# Mutating an antibody Fv against Vibrio hepatarius AKJ31_11590

The target was the UPF0319 protein AKJ31_11590 from Vibrio hepatarius.

Target sequence: MNMKISSLALATLCLSGNALAQVTVAVPDTIEVLVANGETPKLEGSLFDAHKSLVLPDGENQILFRYKPYFSQGNDRIIVESQAVLAKFDASETKLEFQLPEYRNEKQARQKLDKEQWRLLDDKGATVKLKQDLLLKDGMQVGRNYKQEVLEYNRRGGVASVYEPTSQAMRNAAATQGDTTPEEMLHFWYEKADKATKERFKQFVLESK

Starting Fv, numbered sequentially along each chain: VH: QVQLQESGPGLVAPSQSLSITCTVSGFSLTGFLVNWVRQPPGKGLEWLGMITYTGRKVYNSALKSRLSISKDNSKSQVFLKMNSLHTDDTARYYCARVTLPNRFYWGQGTTVTVSS VL: DIVLTQSPASLSASVGETVTITCRASGNVDDLLAWYQQKQGKSPQLLVYYASNLEDGVPSRFSGSGSGTQYSLKINSLQPDDFGSYYCQHSYVGYTFGGGTKLEIK

In silico complex, binder last:
Amino acid sequence: MNMKISSLALATLCLSGNALAQVTVAVPDTIEVLVANGETPKLEGSLFDAHKSLVLPDGENQILFRYKPYFSQGNDRIIVESQAVLAKFDASETKLEFQLPEYRNEKQARQKLDKEQWRLLDDKGATVKLKQDLLLKDGMQVGRNYKQEVLEYNRRGGVASVYEPTSQAMRNAAATQGDTTPEEMLHFWYEKADKATKERFKQFVLESK
Amino acid sequence: QVQLQESGPGLVAPSQSLSITCTVSGFSLTGFLVNWVRQPPGKGLEWLGMITYTGRKVYNSALKSRLSISKDNSKSQVFLKMNSLHTDDTARYYCARVTLPNRFYWGQGTTVTVSS
Amino acid sequence: DIVLTQSPASLSASVGETVTITCRASGNVDDLLAWYQQKQGKSPQLLVYYASNLEDGVPSRFSGSGSGTQYSLKINSLQPDDFGSYYCQHSYVGYTFGGGTKLEIK
Repeated sequence: MNMKISSLALATLCLSGNALAQVTVAVPDTIEVLVANGETPKLEGSLFDAHKSLVLPDGENQILFRYKPYFSQGNDRIIVESQAVLAKFDASETKLEFQLPEYRNEKQARQKLDKEQWRLLDDKGATVKLKQDLLLKDGMQVGRNYKQEVLEYNRRGGVASVYEPTSQAMRNAAATQGDTTPEEMLHFWYEKADKATKERFKQFVLESK
Repeated sequence: QVQLQESGPGLVAPSQSLSITCTVSGFSLTGFLVNWVRQPPGKGLEWLGMITYTGRKVYNSALKSRLSISKDNSKSQVFLKMNSLHTDDTARYYCARVTLPNRFYWGQGTTVTVSS
Repeated sequence: DIVLTQSPASLSASVGETVTITCRASGNVDDLLAWYQQKQGKSPQLLVYYASNLEDGVPSRFSGSGSGTQYSLKINSLQPDDFGSYYCQHSYVGYTFGGGTKLEIK
């Protein structure tokens, strides 16, 4: 059963009896969420809602998204897309919403979009502290595997990485039958370890049979 | 063009309620934050509160018990209500759209005088 | 709420002088602090954002500095057009203004 955890997770996402035991993010139509905590995001809401909701657990979260402001030009609608933005933040029992930069026209957006700041606001109107980075890829943009790119980003330890790449990898490992997850965990922790710990681990490996 | 126009009662008696309507054009209330700010004669700016594009309301805590902000997206209107008026509430009242990094697009403002 | 205390409340200076206005926050505002100028009968205009960045079109004789709870606006070589009122404002929670500083010609 290759989808046990995914199927169970969908079933268990139904209905907490507790108000705000989790984090929600209001997602406007100008934001495309690409990855949430290493998985395909599930947005709640109808097609006709002004915004949809992304449901996240309390604590540390990581999302990948694009900002896509649009502009009217005669009968046409012109969309300018940002690079994929990776953001890491902590939040608990709150509803978040974006505050996004605006642009007078398409030209201004093309010049400034990837350079300007944006914010998340909590239900008290306070700015959420976050780390962010751009997830860049040269060449063809169609067919990008954003989940894999985020996983590789986390292995590098970039500023917006989740230091437990295994939290996503552990969930995925329960769904997969390959050996790549244990090796990924070993590589990640070895690279994060200090010199003394690396030397002790090397001795462990050499003494293992 | 972005425009905001406040419409208020002008003169109000103490202990009564103030209602001001901000009518906006050139932008959609489903995409932007709108703030209320007042300035008493000869005094400084005082932020009253805001309504976000999702309808979340955040108030100056010193005034929160007397304030109510709401909007009607389809009419492009934002509303400010303040209860239990005192003469110290005499001020010019502004609505403003706010964009990053803190650019205020101010309405013309409307003067409210609280007096017997 | 995080309260902003500006000092001085008023200041007299001559053209060509350098002045500094301070703003103290009752809590850390994480450099989400702006400075505005308001001339008599006009709407406030943004001068500095995120503590130290000049808004486009603002003369370089204006500068902002500070971090955490303590911030300053410095105006070098005052010009006649610089007289008016100045406000700090944080956007960490809401959009709270300081009490203002009137800068008057001596």

All structures and binding outcomes here are predictions drawn from modeled interfaces, not measurements.

1. Heavy T99V, in CDR-H3, was predicted to weaken binding. The threonine had rested against target E102, whereas valine only grazed it, and heavy F32 lost its own contact with that glutamate. Valine has a methyl where threonine has a hydroxyl, so a small polar group may suit this charged neighbor better. The starting Fv remained the parent sequence.

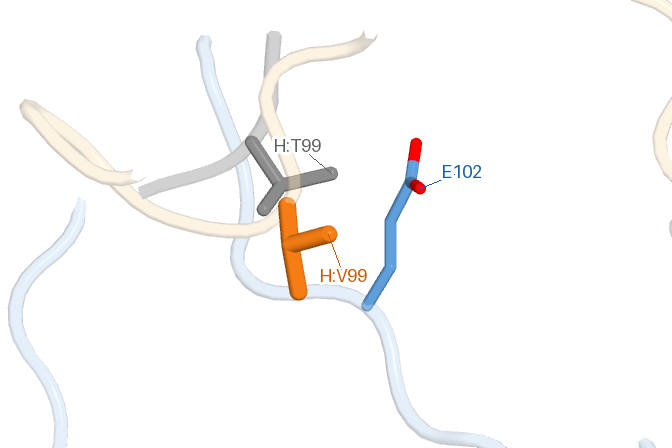
Heavy T99V beside target E102, with the old side chain in gray, the new one in orange and the target in blue. Throughout, dashed lines are the polar contacts of just the one model drawn; the discussion ignores those that don't recur across predictions.

2. Heavy V58P in CDR-H2 and heavy Y105G in CDR-H3 together scored below the parent sequence and were dropped. Proline made fuller contact with target K124 than valine had, but glycine gave up the tyrosine's marginal contact with target E102, and heavy T99 also lost its packing there. Both new residues change backbone flexibility, so either could have unsettled its loop.

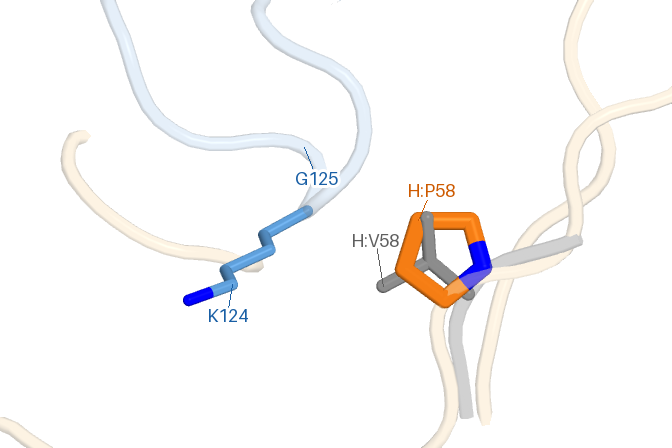
Heavy V58P with target K124 and G125.

3. Heavy G31R, in CDR-H1, was predicted to strengthen binding. Glycine had made no lasting contact, while arginine formed a salt bridge with target D29 and both hydrogen-bonded to and lay against target Y70. Elsewhere, light D30 gained a salt bridge to target K129, and heavy R97 lost one to target E102. The long, positive side chain probably helped by reaching unused surface. The mutation joined the parent sequence.

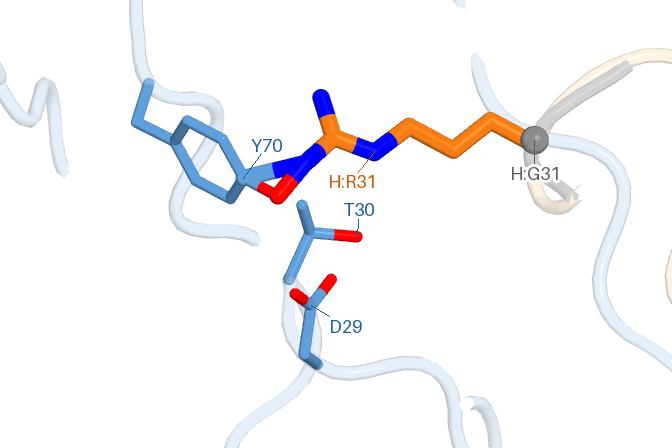
Heavy G31R with target D29, T30 and Y70.

4. Heavy F32N and heavy L33V, neighbors in CDR-H1, left predicted binding about the same. Asparagine only brushed target E102, where phenylalanine had packed, and valine lost the leucine's contact with target Q99. The salt bridge from heavy R97 to target E102 returned, perhaps offsetting the lost packing. Neither mutation was kept.

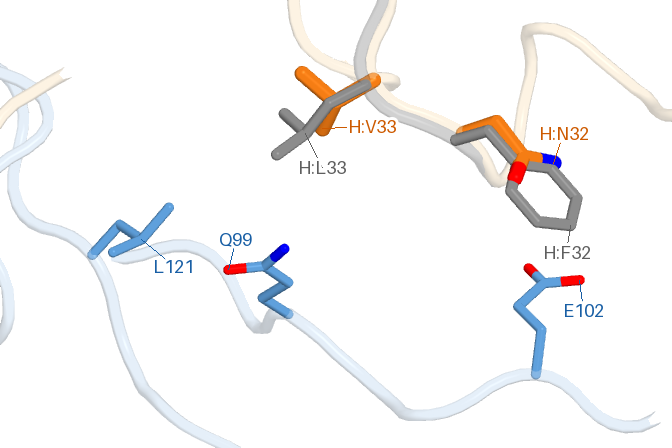
Heavy F32N and L33V with target Q99, E102 and L121.

5. Light L32D in CDR-L1, paired with light Y50L in CDR-L2, was strongly disfavored by the calculation. In the parent sequence, the leucine lay against target T127 and the tyrosine against target Q117. The variant could not be placed reliably on the target, so there were no new contacts to explain the large drop or assign it to either mutation. Both were discarded.

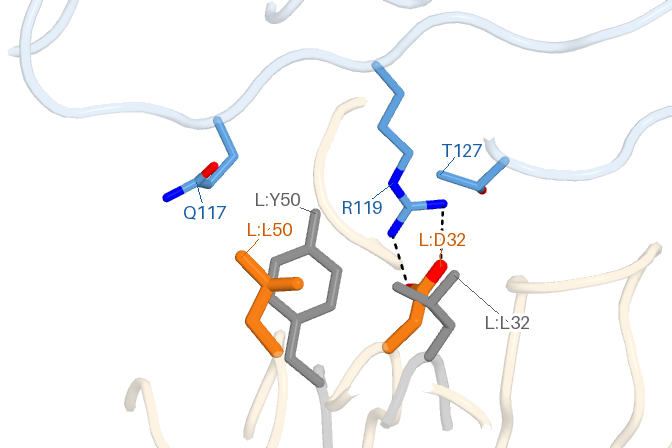
Light L32D and Y50L with target Q117, R119 and T127.

6. With heavy R56H in CDR-H2 and heavy T99K in CDR-H3, the Fv was predicted to bind more weakly. Arginine had formed a salt bridge with target E97 and a hydrogen bond to the backbone of target K95, both in a strand. The shorter, mostly neutral histidine engaged only target D123, through packing and a backbone hydrogen bond. Lysine, meanwhile, just skimmed target E102 and Q108. This step alone could not separate the two effects, and the parent sequence stood.

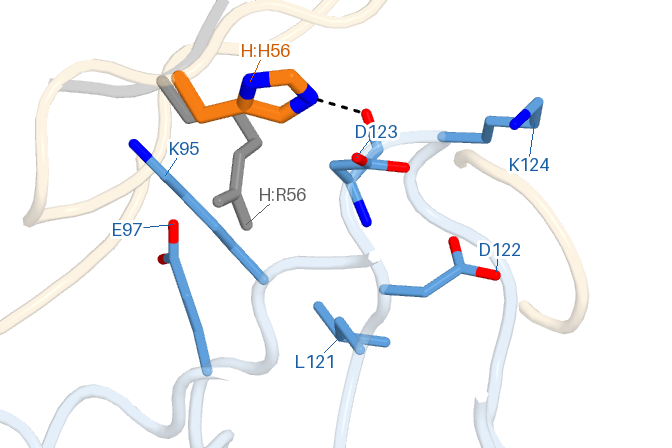
Heavy R56H with target K95, E97 and L121 through K124.

7. Heavy F32S with heavy V58Y scored level with the parent sequence. Serine replaced packing against target E102 with a hydrogen bond. Where valine had met only target K124, tyrosine spread along the target loop from D123 to G125 and hydrogen-bonded to the backbone of target D122. Heavy R97 regained its salt bridge, but heavy R31 lost its own. The added contacts brought no net gain, and the pair was not adopted.

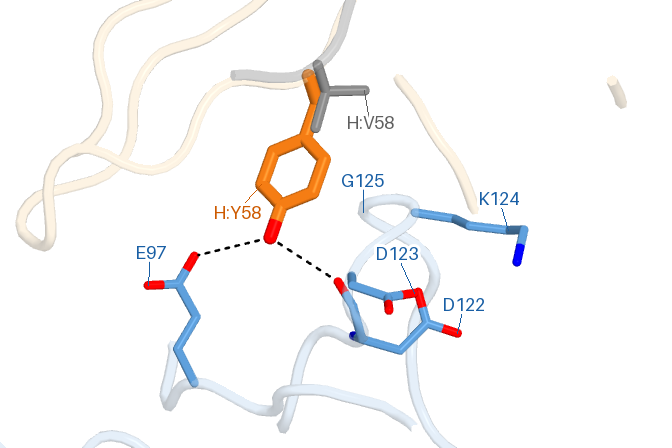
Heavy V58Y with target E97 and D122 through G125.

8. Heavy L100R, in CDR-H3, was predicted to weaken binding greatly. Leucine had nestled among target Q99, L100, P101 and R119. Of these, arginine kept only P101, although it found a salt bridge with target E116. A compact hydrophobic side chain apparently mattered much more here than an ion pair, and a positive charge near target R119 may have added to the cost. Leucine was retained.

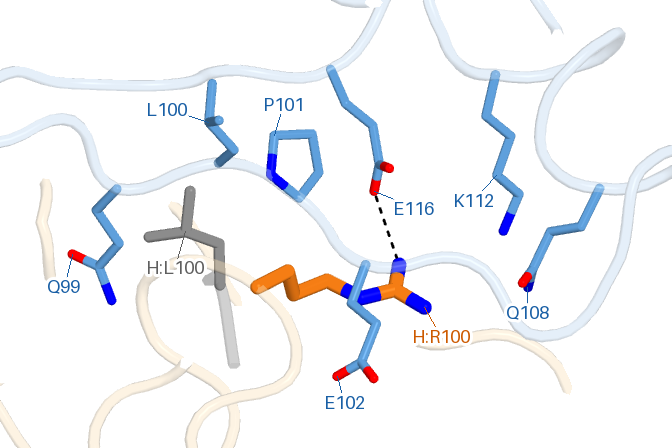
Heavy L100R with target residues including Q99, L100, P101 and E116.

9. Heavy T99K, this time alone, was predicted to be harmful. Lysine held no stable contact where threonine had leaned on target E102, and light Y95 lost its hydrogen bond to target Q99. A nearby opposite charge had not produced a salt bridge, perhaps because lysine was too long for the spot. The mutation was rejected, and it could have accounted for the decline in step 6.

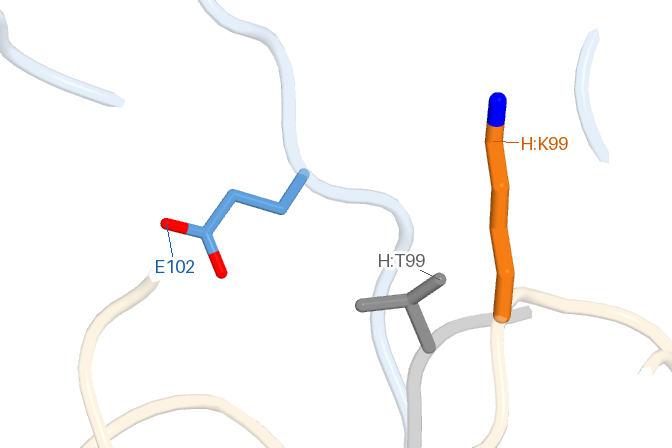
Heavy T99K with target E102.

10. Heavy R56Y was predicted to be harmless but no improvement. Tyrosine stayed against target K95 and D123 while giving up the salt bridge to target E97 and the backbone hydrogen bond to target K95. New contacts may have compensated: heavy Y53 met target H51, and the backbones of light G94 and target G125 formed a hydrogen bond. The charge thus seemed dispensable, though the parent sequence kept arginine.

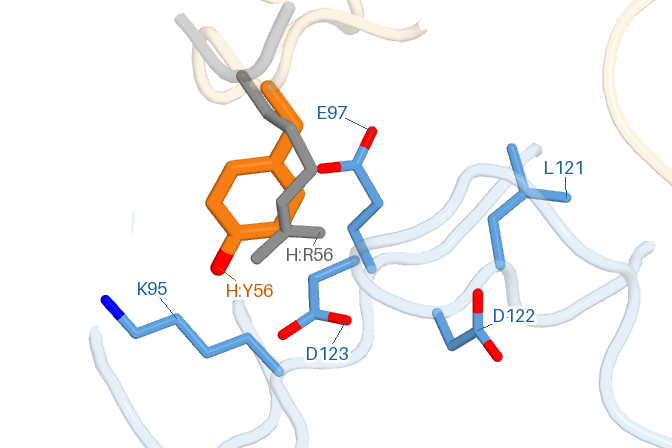
Heavy R56Y with target K95, E97 and L121 through D123.

11. Light L32K in CDR-L1, paired with light S91D in CDR-L3, was favored by the calculation. Aspartate preserved the serine's backbone hydrogen bond to R119, on a target strand, and added a salt bridge to it. Lysine lay along that same arginine, whereas leucine had touched target T127, and light D30 lost its salt bridge to target K129. The new charge pair was a plausible source of the gain, but neither mutation was tested alone. Both entered the parent sequence.

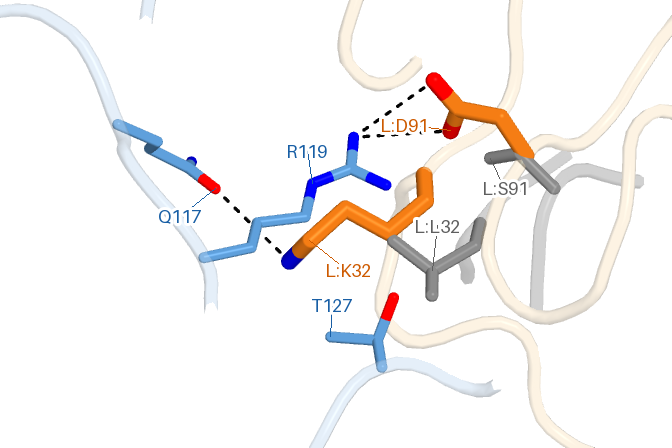
Light S91D and L32K with target Q117, R119 and T127.

12. Heavy R31D, combined with the reversion light K32L, scored below the parent sequence. By now heavy R31 only grazed target T30 and Y70, and aspartate made no persistent contact. The restored leucine touched target T127 as well as R119, so lost packing explained little. Repulsion between the aspartate and target D29 was one possibility, and a contribution from the lysine was another. Neither mutation was carried forward.

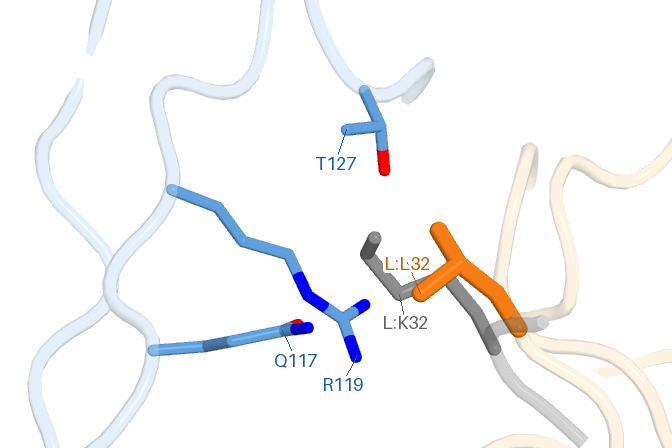
Light K32L with target Q117, R119 and T127.

13. The variant carrying light Y92K, in CDR-L3, was predicted to bind more weakly. Lysine preserved the backbone-to-backbone hydrogen bond with target T127 but lost the tyrosine's other hydrogen bonding and its packing with that residue. Heavy L33 also slipped off target Q99. The ring probably helped seat the loop in a way a flexible side chain could not, and tyrosine stayed.

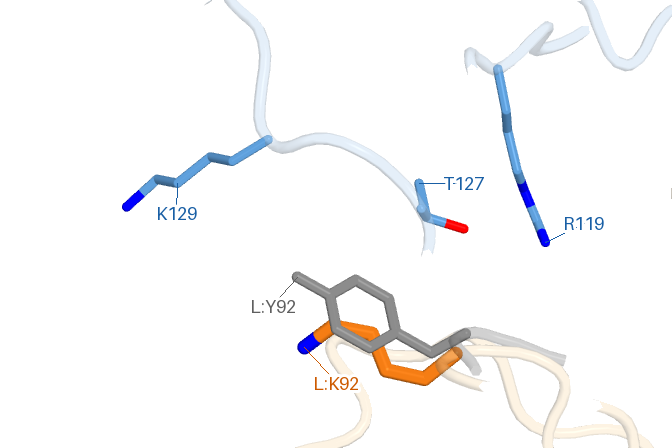
Light Y92K with target R119, T127 and K129.

14. Heavy Y53W, in CDR-H2, was predicted to be helpful. Like tyrosine, tryptophan lay against target H51 and E97 and hydrogen-bonded to the backbone of target F98. It no longer packed against F98, but extended over target A26 and P28. The larger ring system likely gained by covering these nonpolar residues while preserving the polar anchor. It was added to the parent sequence.

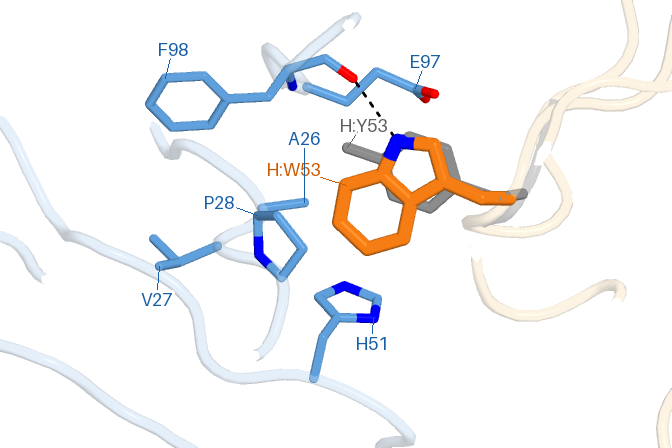
Heavy Y53W with target A26, V27, P28, H51, E97 and F98.

15. Heavy F32Y made no appreciable difference to predicted binding. Either ring rested against target E102, and the added hydroxyl found no hydrogen-bonding partner on the target. This agreed with the tolerance suggested by steps 4 and 7, and phenylalanine was kept.

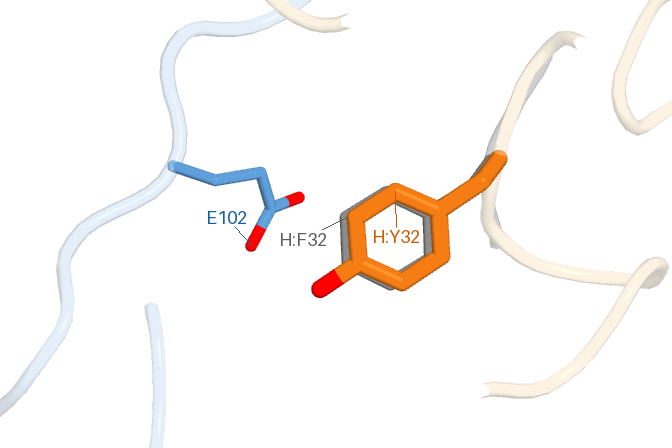
Heavy F32Y with target E102.

The best design carried heavy G31R and Y53W with light L32K and S91D. It was predicted to bind far more tightly than the starting Fv, and its interface was modeled with confidence.

Final Fv: VH: QVQLQESGPGLVAPSQSLSITCTVSGFSLTRFLVNWVRQPPGKGLEWLGMITWTGRKVYNSALKSRLSISKDNSKSQVFLKMNSLHTDDTARYYCARVTLPNRFYWGQGTTVTVSS VL: DIVLTQSPASLSASVGETVTITCRASGNVDDKLAWYQQKQGKSPQLLVYYASNLEDGVPSRFSGSGSGTQYSLKINSLQPDDFGSYYCQHDYVGYTFGGGTKLEIK

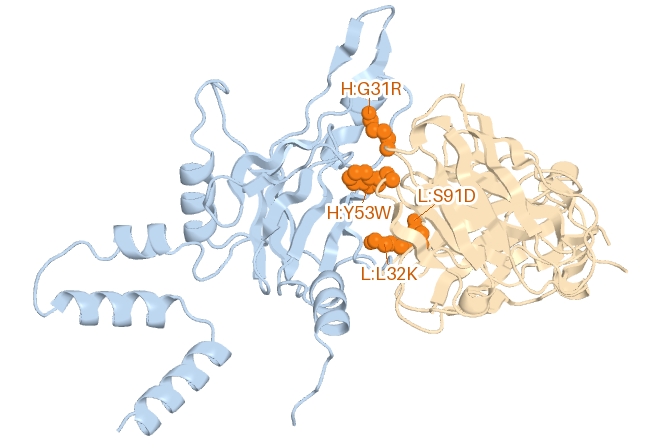
The whole final complex, with the target in pale blue, the Fv in pale orange and the mutated side chains as orange spheres.

Taken together, the predictions favored a binder that engaged the target from E97 to E102 and from Q117 to T127. On the heavy chain, they preferred a large aromatic at position 53, hydrophobic leucine at 100 and small, polar threonine at 99. Heavy T52 and T54 hydrogen-bonded to target E97 but were never varied. Arginine was preferred at heavy 31, although its early contacts did not persist in the final model. Heavy 32 appeared tolerant, and heavy 56 accepted tyrosine in place of arginine.

On the light chain, the predictions favored aspartate at 91 together with lysine at 32 around target R119. In the final model that lysine hydrogen-bonded to target Q117, despite sitting close to the arginine's like charge. Tyrosine was preferred over lysine at light 92, against target T127.

The calculation argued against replacing well-seated side chains with long positive ones at heavy 99, light 92 and especially heavy 100, and strongly against combining light L32D with Y50L. A new salt bridge was no assurance of better predicted binding when it came at the expense of existing packing.